# Editing a minibinder against a Reinekea GAF domain

Our target is a GAF domain-containing protein from Reinekea: MNSHWESAVRILAECFDDQLESLRRSLIADFAIVSSVCGNVYTLLAVNSELKLPSLAVGHDFPCRDSYCKQVVRSQQMLIHTHLEKFTHRILHPVFTVMQPESYIGEPLWIRGDVVGTLNFSGFTARPRGYCDQAIAQVKGLARAIEVELR

We start from this 71-residue minibinder: QTLLEQALDDPETAEAVFAMLYFVLGEEPGDEPLSHEEVRRRALEAFDRLTDDQKDLVSRVMRRLIREQRQ

The two are predicted to dock like this:
């Protein structure tokens, strides 16, 4: 992990940990994650969950080809999955390679005009009715707040 | 037959469950190729070492993996 991401990790822990937890609980998600995506490398910058997984450590790098977060970066748009699609490539997913979540909402993080990472919330419970407009707005609002602090 | 035993019957699913269990425990599974019988045995042992919350997580994923086999 380079020194740039060390600063981002501290800011996220100091300024956003409570907001990540609050929104994760409101969304009934198992994980709230802030990550960077650079090429095919995925780095965890913040992880909020009631479930403690030793492999989900802040600062860990993973390959991210074909991940949902890579899709967010490529599309530069919010990605929502309300249930897991049949098509998965288990060995290519960098985080949750085999545990790919049933639900996911991820918003790109913009720094200086480039998408450099994601704010995402995920869980192992499907959401057949999706995410309401208020939930979507809250995720986008938190992403914008994070961008301001990480500039 | 438990959910775990059911998931471990299919060799491909058993490989996925084995990898998941080591990920959840935060352990390295090693490089050596393993027979289906050895994968099954190690997966059963690893599952027993999970906390109750970790077992719940793994069980939710196993239900999905079994559902995918039937499609």
């Amino acid at each position: 992990m380079n020194s740039h991401w060390e600063s981002a990790v501290r800011i996220l822990a100091e300024c956003f940990d409570d907001q990540l937890e609050s929104l994760r609980r409101s969304l009934i998600a198992d994980f709230a994650i802030v990550s960077s995506v650079c090429g095919n490398v995925y780095t965890l910058l913040a992880v909020n969950s009631e479930l403690k997984l030793p492999s989900l450590a802040v600062g860990h790098d993973f390959p991210c080809r074909d991940s949902y977060c890579k899709q967010v970066v490529r599309s530069q748009q919010m990605l929502i999955h309300t249930h897991l699609e049949k098509f998965t490539h288990r060995i290519l997913h960098p985080v949750f390679t085999v545990m790919q979540p049933e639900s996911y909402i991820g918003e790109p993080l913009w720094i200086r005009g480039d998408v450099v990472g994601t704010l995402n919330f995920s869980g192992f419970t499907a959401r057949p009715r999706g995410y309401c407009d208020q939930a979507i707005a809250q995720v986008k609002g938190l992403a914008r707040a994070i961008e301001v602090e990480l500039r | 037959q438990t959910l775990l035993e059911q998931a471990l019957d299919d060799p491909e699913t058993a490989e996925a469950v084995f990898a998941m269990l080591y990920f959840v425990l935060g352990e390295e599974p090693g490089d050596e190729p393993l027979s289906h019988e050895e994968v099954r045995r190690r997966a059963l042992e690893a599952f027993d070492r999970l906390t109750d919350d970790q077992k719940d997580l793994v069980s939710r994923v196993m239900r999905r993996l079994i559902r995918e086999q039937r499609q």

The site is mostly loops. Binder helices 2 and 4 cover a hydrophobic patch around the target's Val98, Met99 and Phe124, with its Asp30 and Glu102 nearby. Every structure here, and every gain, loss or tie, is computed rather than measured. Edits carry forward only when a variant beats the current lead, initially the starting design.

## 1. M20Y + R64E

Binder Met20 rests on the target's Val98 and Met99, while Arg64 touches target Leu84 and hydrogen-bonds to Val98's backbone. With these edits, the modelled complex seems more loosely bound. No reliable pose emerges, but glutamate cannot donate that hydrogen bond, which may matter.

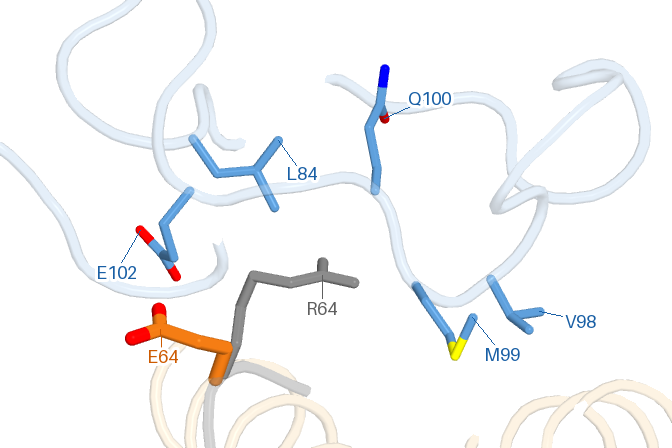
R64E on the earlier pose near target Leu84, Val98 and Glu102, with the old side chain gray, the new orange and target residues blue. The close-ups each come from a single predicted structure, whose polar contacts are dashed; the text counts only contacts that most of the models share.

## 2. A19I + R60F

Binder Ala19 grazes target Val98, and Arg60 forms a salt bridge with target Asp30. This variant is predicted to engage less tightly than the current lead. Its placement is uncertain, though phenylalanine would leave Asp30 without its charged partner.

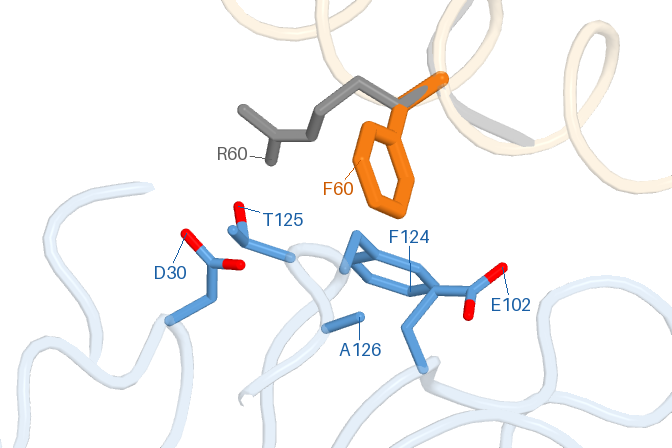
R60F on the earlier pose, near target Asp30 and Thr125.

## 3. Q6R + R60D + R64E

Binder Gln6 has no lasting contact, while the arginines reach target Asp30, Leu84 and Val98. The combination is likely a setback for predicted binding. The pose is unresolved; plausibly, the new acids repel the target's Asp30 and Glu102.

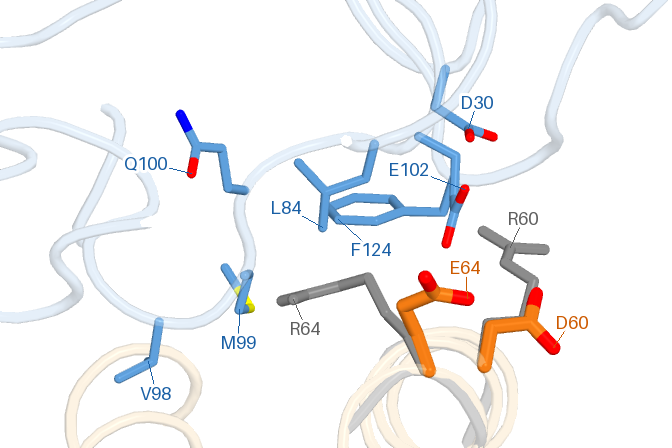
R60D and R64E on the earlier pose, near target Asp30 and Glu102.

## 4. A19K + R64L + E68W

Binder Ala19 brushes target Val98, Arg64 holds Leu84 and Val98, and Glu68 skims Leu84 and Lys86. Here, predicted binding stays put.

Leu64 meets the target's Pro101 and Glu102, Trp68 covers its residues 84 to 87, and Lys19 grazes its Ile91 and Pro94. Binder Phe23 gains target Pro94 but, like Met20, loses Met99. Gains and losses may cancel.

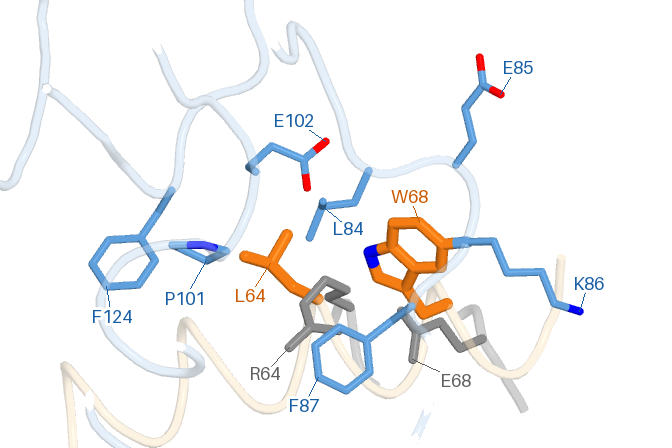
R64L and E68W near target Leu84, Phe87 and Pro101.

## 5. M20Q + R60D + R64E

We return to binder Met20, on target Val98 and Met99, and the arginines reaching Asp30 and Leu84. With these edits, the binder is expected to grip worse. We get no trustworthy pose, and the acidic pair shared with variant 3 is again a suspect.

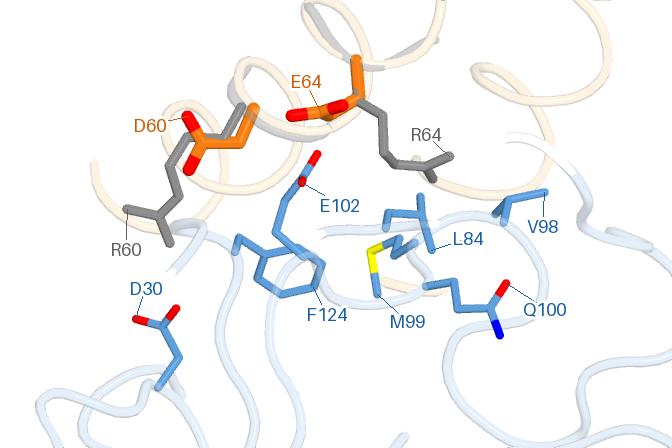
R60D and R64E on the earlier pose, beside target Asp30, Leu84 and Glu102.

## 6. F23Y + G26F + V61W

Binder Phe23 touches target Ser55, Leu56, Phe96 and Met99, with a backbone hydrogen bond to Ser55. Gly26 skims target Pro54 and Ser55, and Val61 sits on Met99 and Phe124. The predicted complex seems looser. Three larger side chains might crowd the site, but the pose is too uncertain to tell.

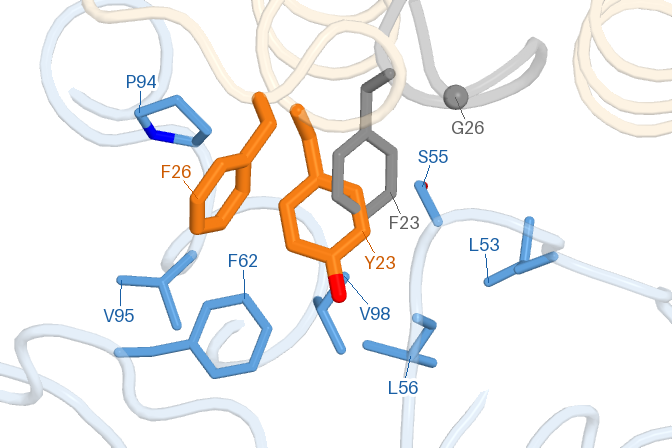
F23Y and G26F near target Leu53, Ser55 and Leu56.

## 7. M20A + V39A + R41A

Of these binder residues, only Met20 keeps steady contact, with target Val98 and Met99. The variant is computed to engage about as tightly as the current lead.

Ala20 still touches Met99, and Ala19 now packs against Val98. Binder Gln54 hydrogen-bonds to target Lys52's backbone, and Arg60 to Thr125, perhaps compensating for the smaller side chain.

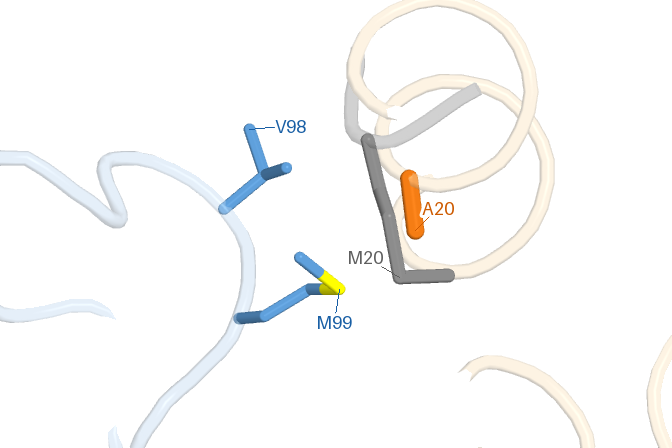
M20A beside target Val98 and Met99.

## 8. M20Y + A46S + R64E

We revisit binder Met20 and Arg64, both contacting target Val98, and add Ala46, which has no steady partner. The prediction is a setback. The binder again finds no dependable position, so serine evidently fails to rescue the edits of variant 1.

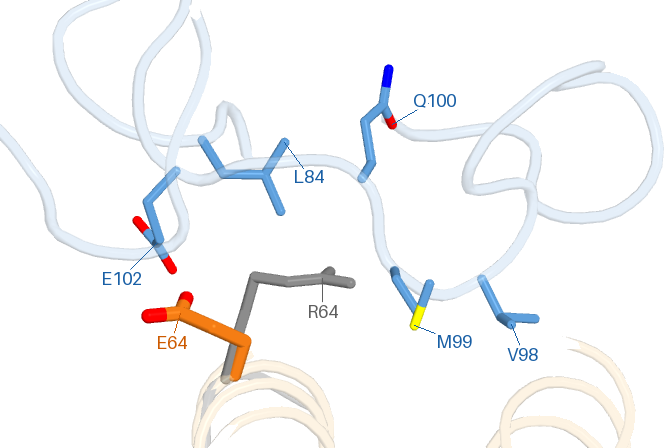
R64E on the earlier pose, near target Val98 and Glu102.

## 9. G26H + R60M + Q71W

Binder Gly26 brushes target Pro54 and Ser55, Arg60 pairs with Asp30, and Gln71 leans on Lys86. For this trio, predicted binding goes down. The new contacts are uncertain, but methionine keeps much of arginine's length without its charge, hinting that charge matters.

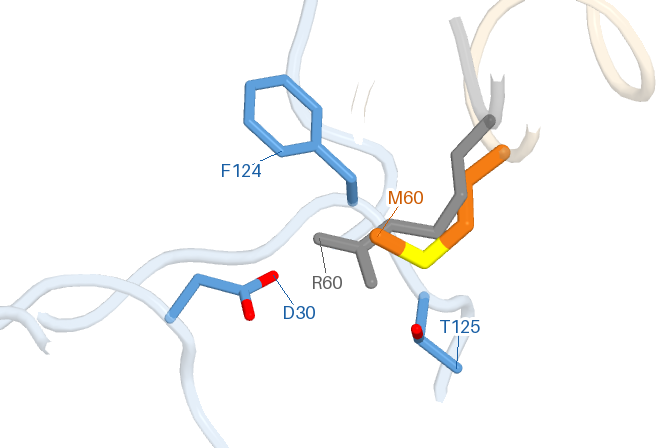
R60M near target Asp30, Phe124 and Thr125.

## 10. E12Y + M20A

Binder Glu12 lacks a regular partner, and Met20 lies on target Val98 and Met99. The edited binder is expected to grip about the same.

Tyr12 stays unengaged and Ala20 keeps Met99. Binder Gln54 again bonds to target Lys52's backbone, and Arg64 reaches Glu102. Methionine at 20 looks dispensable.

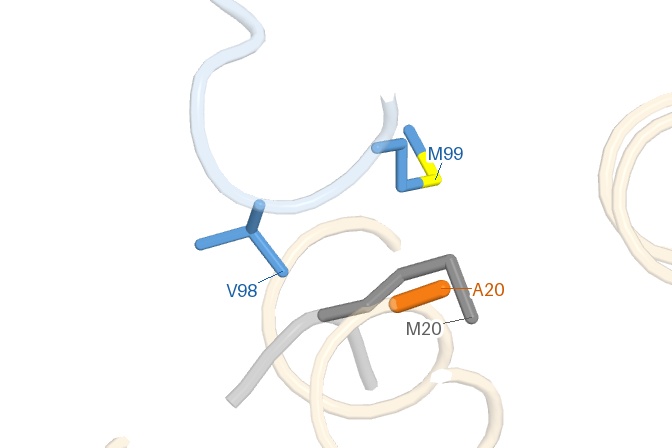
M20A next to target Val98 and Met99.

## 11. F23D + E68H

Binder Phe23 nestles among target Leu56, Phe96 and Met99, while Glu68 only grazes Leu84 and Lys86. With these edits, the computed complex seems more loosely bound. No pose is convincing, but putting aspartate among greasy side chains is probably costly.

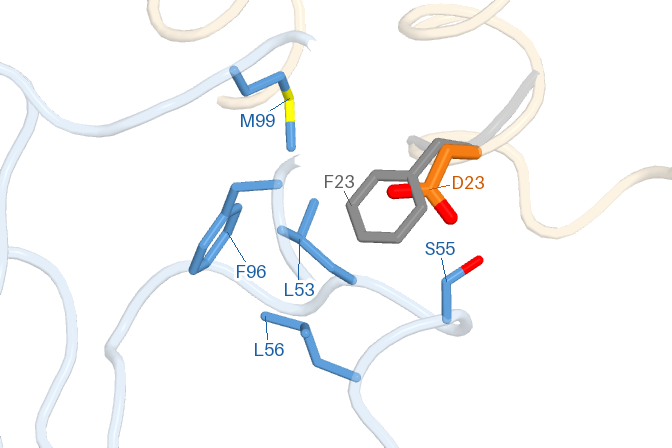
F23D on the earlier pose, near target Leu56, Phe96 and Met99.

## 12. V61F + Q71E

Binder Val61 contacts target Met99 and Phe124, and Gln71 contacts Lys86. This variant is predicted to hold about as tightly as the current lead.

Phe61 keeps only Met99, and Glu71 has no steady partner. Binder Phe23 loses packing on target Ser55 and Met99, while Arg64 bonds to Leu84's backbone. The ring seems tolerated, without evident benefit.

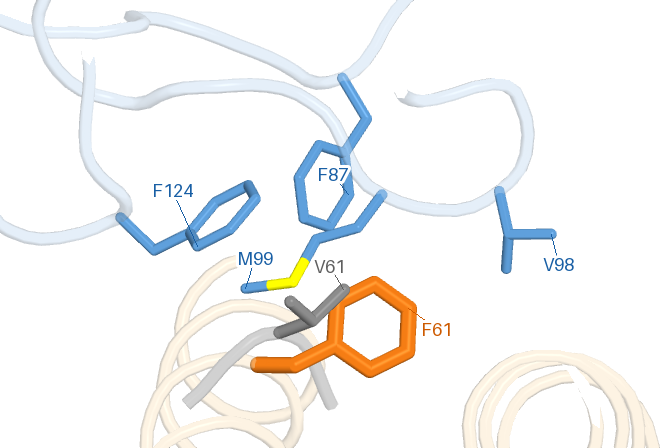
V61F near target Met99 and Phe124.

## 13. F23P + L57H

Binder Phe23 covers target Phe96 and Met99, and Leu57 fits against Leu51, Leu53 and Phe124. The pair is likely a setback in the model. Without a settled pose we can only infer that proline disturbs helix 2, or that histidine fits this hydrophobic patch poorly.

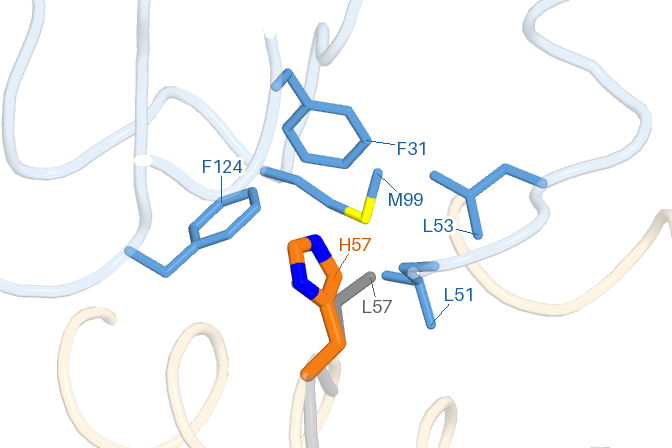
L57H on the earlier pose, near target Leu51, Leu53 and Phe124.

## 14. M20E + L57F

Binder Met20 touches target Val98 and Met99, and Leu57 touches Leu51, Leu53 and Phe124. Here, computed binding goes down. The pose is unreliable; a buried charge at 20 or an awkward ring at 57 could be responsible.

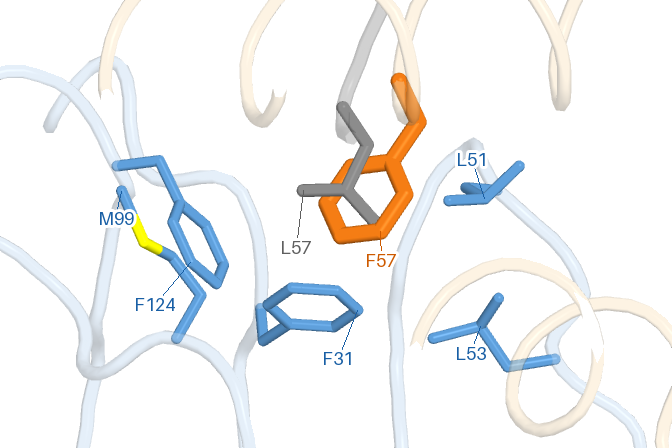
L57F near target Phe31, Leu51 and Phe124.

## 15. Q54Y + R60L + R64W

Binder Gln54 skims target Lys52 and Pro54, and the arginines contact Asp30, Leu84 and Val98. This binder is predicted to grip worse. It cannot be placed with confidence, and hydrophobic bulk probably cannot replace the Asp30 salt bridge.

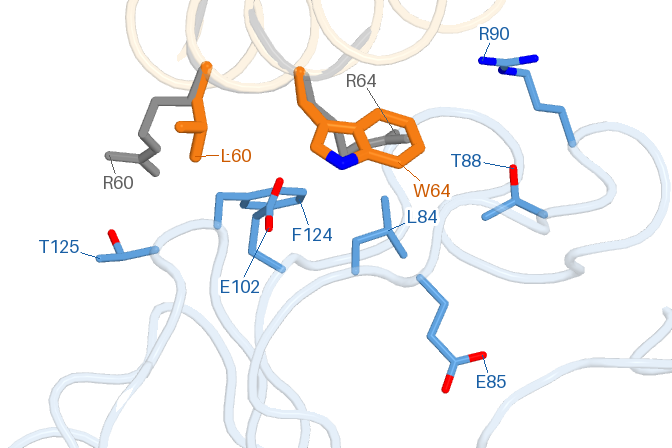
R60L and R64W on the earlier pose, near target Leu84, Glu102 and Thr125.

## 16. A16R + L44R + Q54E

Binder Ala16 grazes target Val98, Leu44 has no stable contact, and Gln54 brushes target Lys52 and Pro54. With these edits, the predicted complex seems far more tightly bound. All three carry forward into the new current lead.

Arg16 packs against target Phe87 and hydrogen-bonds to His89, Arg44 stays unengaged, and Glu54 merely grazes target Leu51. Binder Ala19 now rests on target Val98, Arg60 bonds to Thr125, and Arg64 to Leu84's backbone. Arginine's reach at 16 is an attractive explanation, but no variant isolates it.

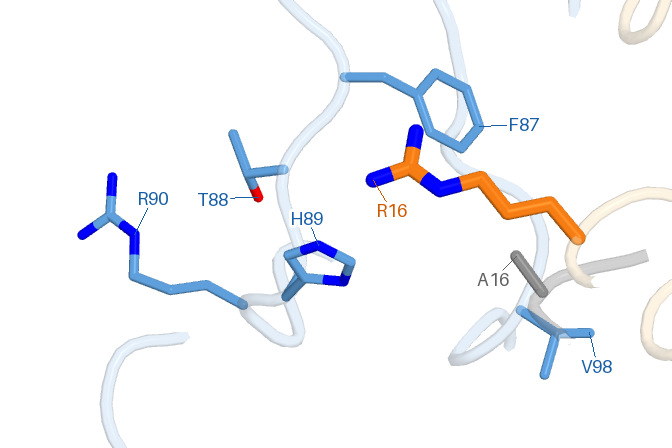
A16R near target Phe87 and His89.

## 17. R44K + L57F + E68R

In the current lead, Arg44 is unengaged and Leu57 touches target Leu51, Met99 and Phe124. Binder Glu68 lies on target Lys86 and Phe87, hydrogen-bonding to the latter's backbone. The variant is predicted to engage far less tightly, so we keep the current lead.

Phe57 trades target Met99 for Phe31, and Arg68 touches only Leu84. Binder Phe23 loses target Val98, and the hydrogen bonds to Thr125 and Leu84 vanish. The ring may shift helix 4, or Arg68 may be repelled by Lys86.

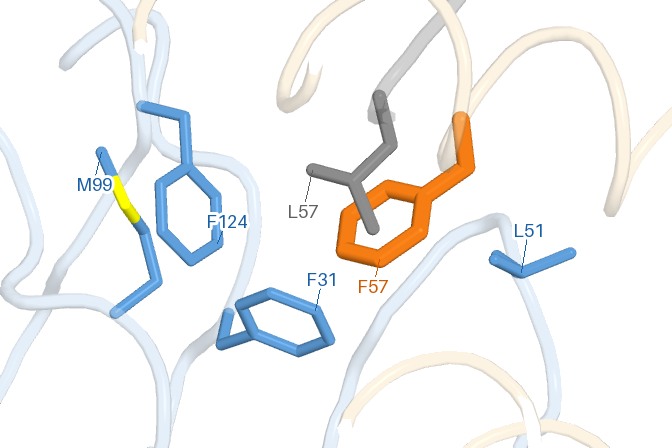
L57F among target Phe31, Leu51, Met99 and Phe124.

## 18. M20F + E27P

Binder Met20 now touches only target Met99, and Glu27 has no steady partner. This pair is likely an improvement in predicted binding, and both edits carry forward.

Phe20 spans target Val98, Met99 and Phe124. Binder Leu65 gains Met99 as Phe23 and Leu57 lose it, and Ala19 leaves Val98. The ring plausibly fills the patch better, although Pro27, still unengaged, could help by stiffening its loop. The earlier tyrosine at 20 always came with R64E, so it offers no clean comparison.

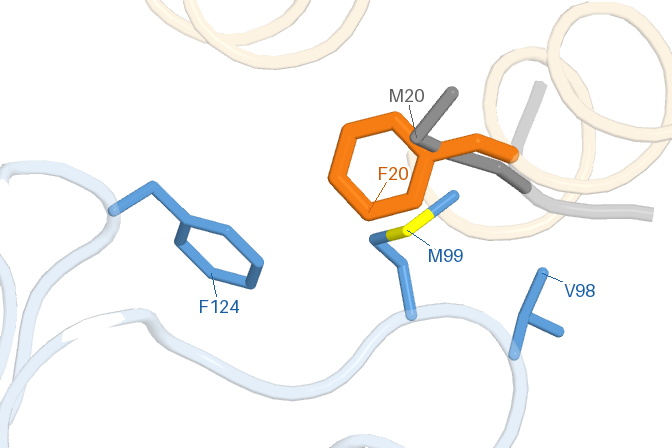
M20F against target Val98, Met99 and Phe124.

## What this target wants

The best design carries A16R + M20F + E27P + L44R + Q54E and is predicted to bind far better than the start, with a confidently modelled interface: QTLLEQALDDPETAERVFAFLYFVLGPEPGDEPLSHEEVRRRAREAFDRLTDDEKDLVSRVMRRLIREQRQ

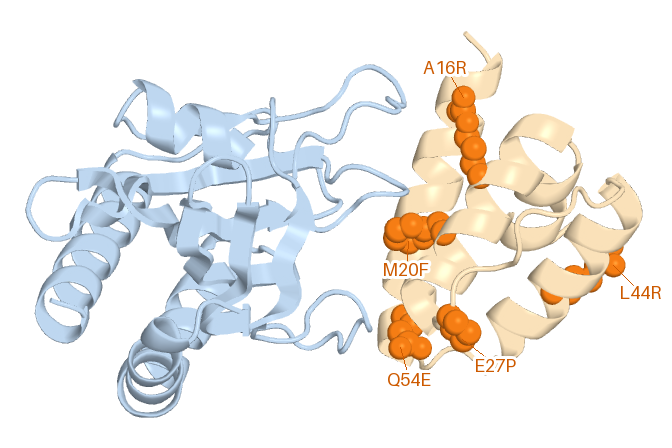
The final complex, with the target pale blue, the binder pale orange and changed side chains as orange spheres.

The predictions favor a hydrophobic center. Binder Phe20, Phe23, Val24, Leu57, Val61 and Leu65 together cover the target's Leu51, Leu53, Phe96, Val98, Met99 and Phe124. Position 20 tolerates alanine, but the best design has phenylalanine.

At the rim, they favor long, charged side chains. Binder Arg60 pairs with target Asp30 and bonds to Thr125, while Arg64 pairs with Glu102 and bonds to Leu84's backbone. Binder Arg16 and Glu68 both meet target Phe87, and Glu68 bonds to its backbone. One possible strain remains untested: binder Asp53 sits close to target Glu50.

Since edits always came in groups, the warnings are inferences. The predictions argue against replacing Arg60, putting an acid at 64 or arginine at 68, placing polar residues at 20, giving up Phe23, and swapping Leu57 for a ring.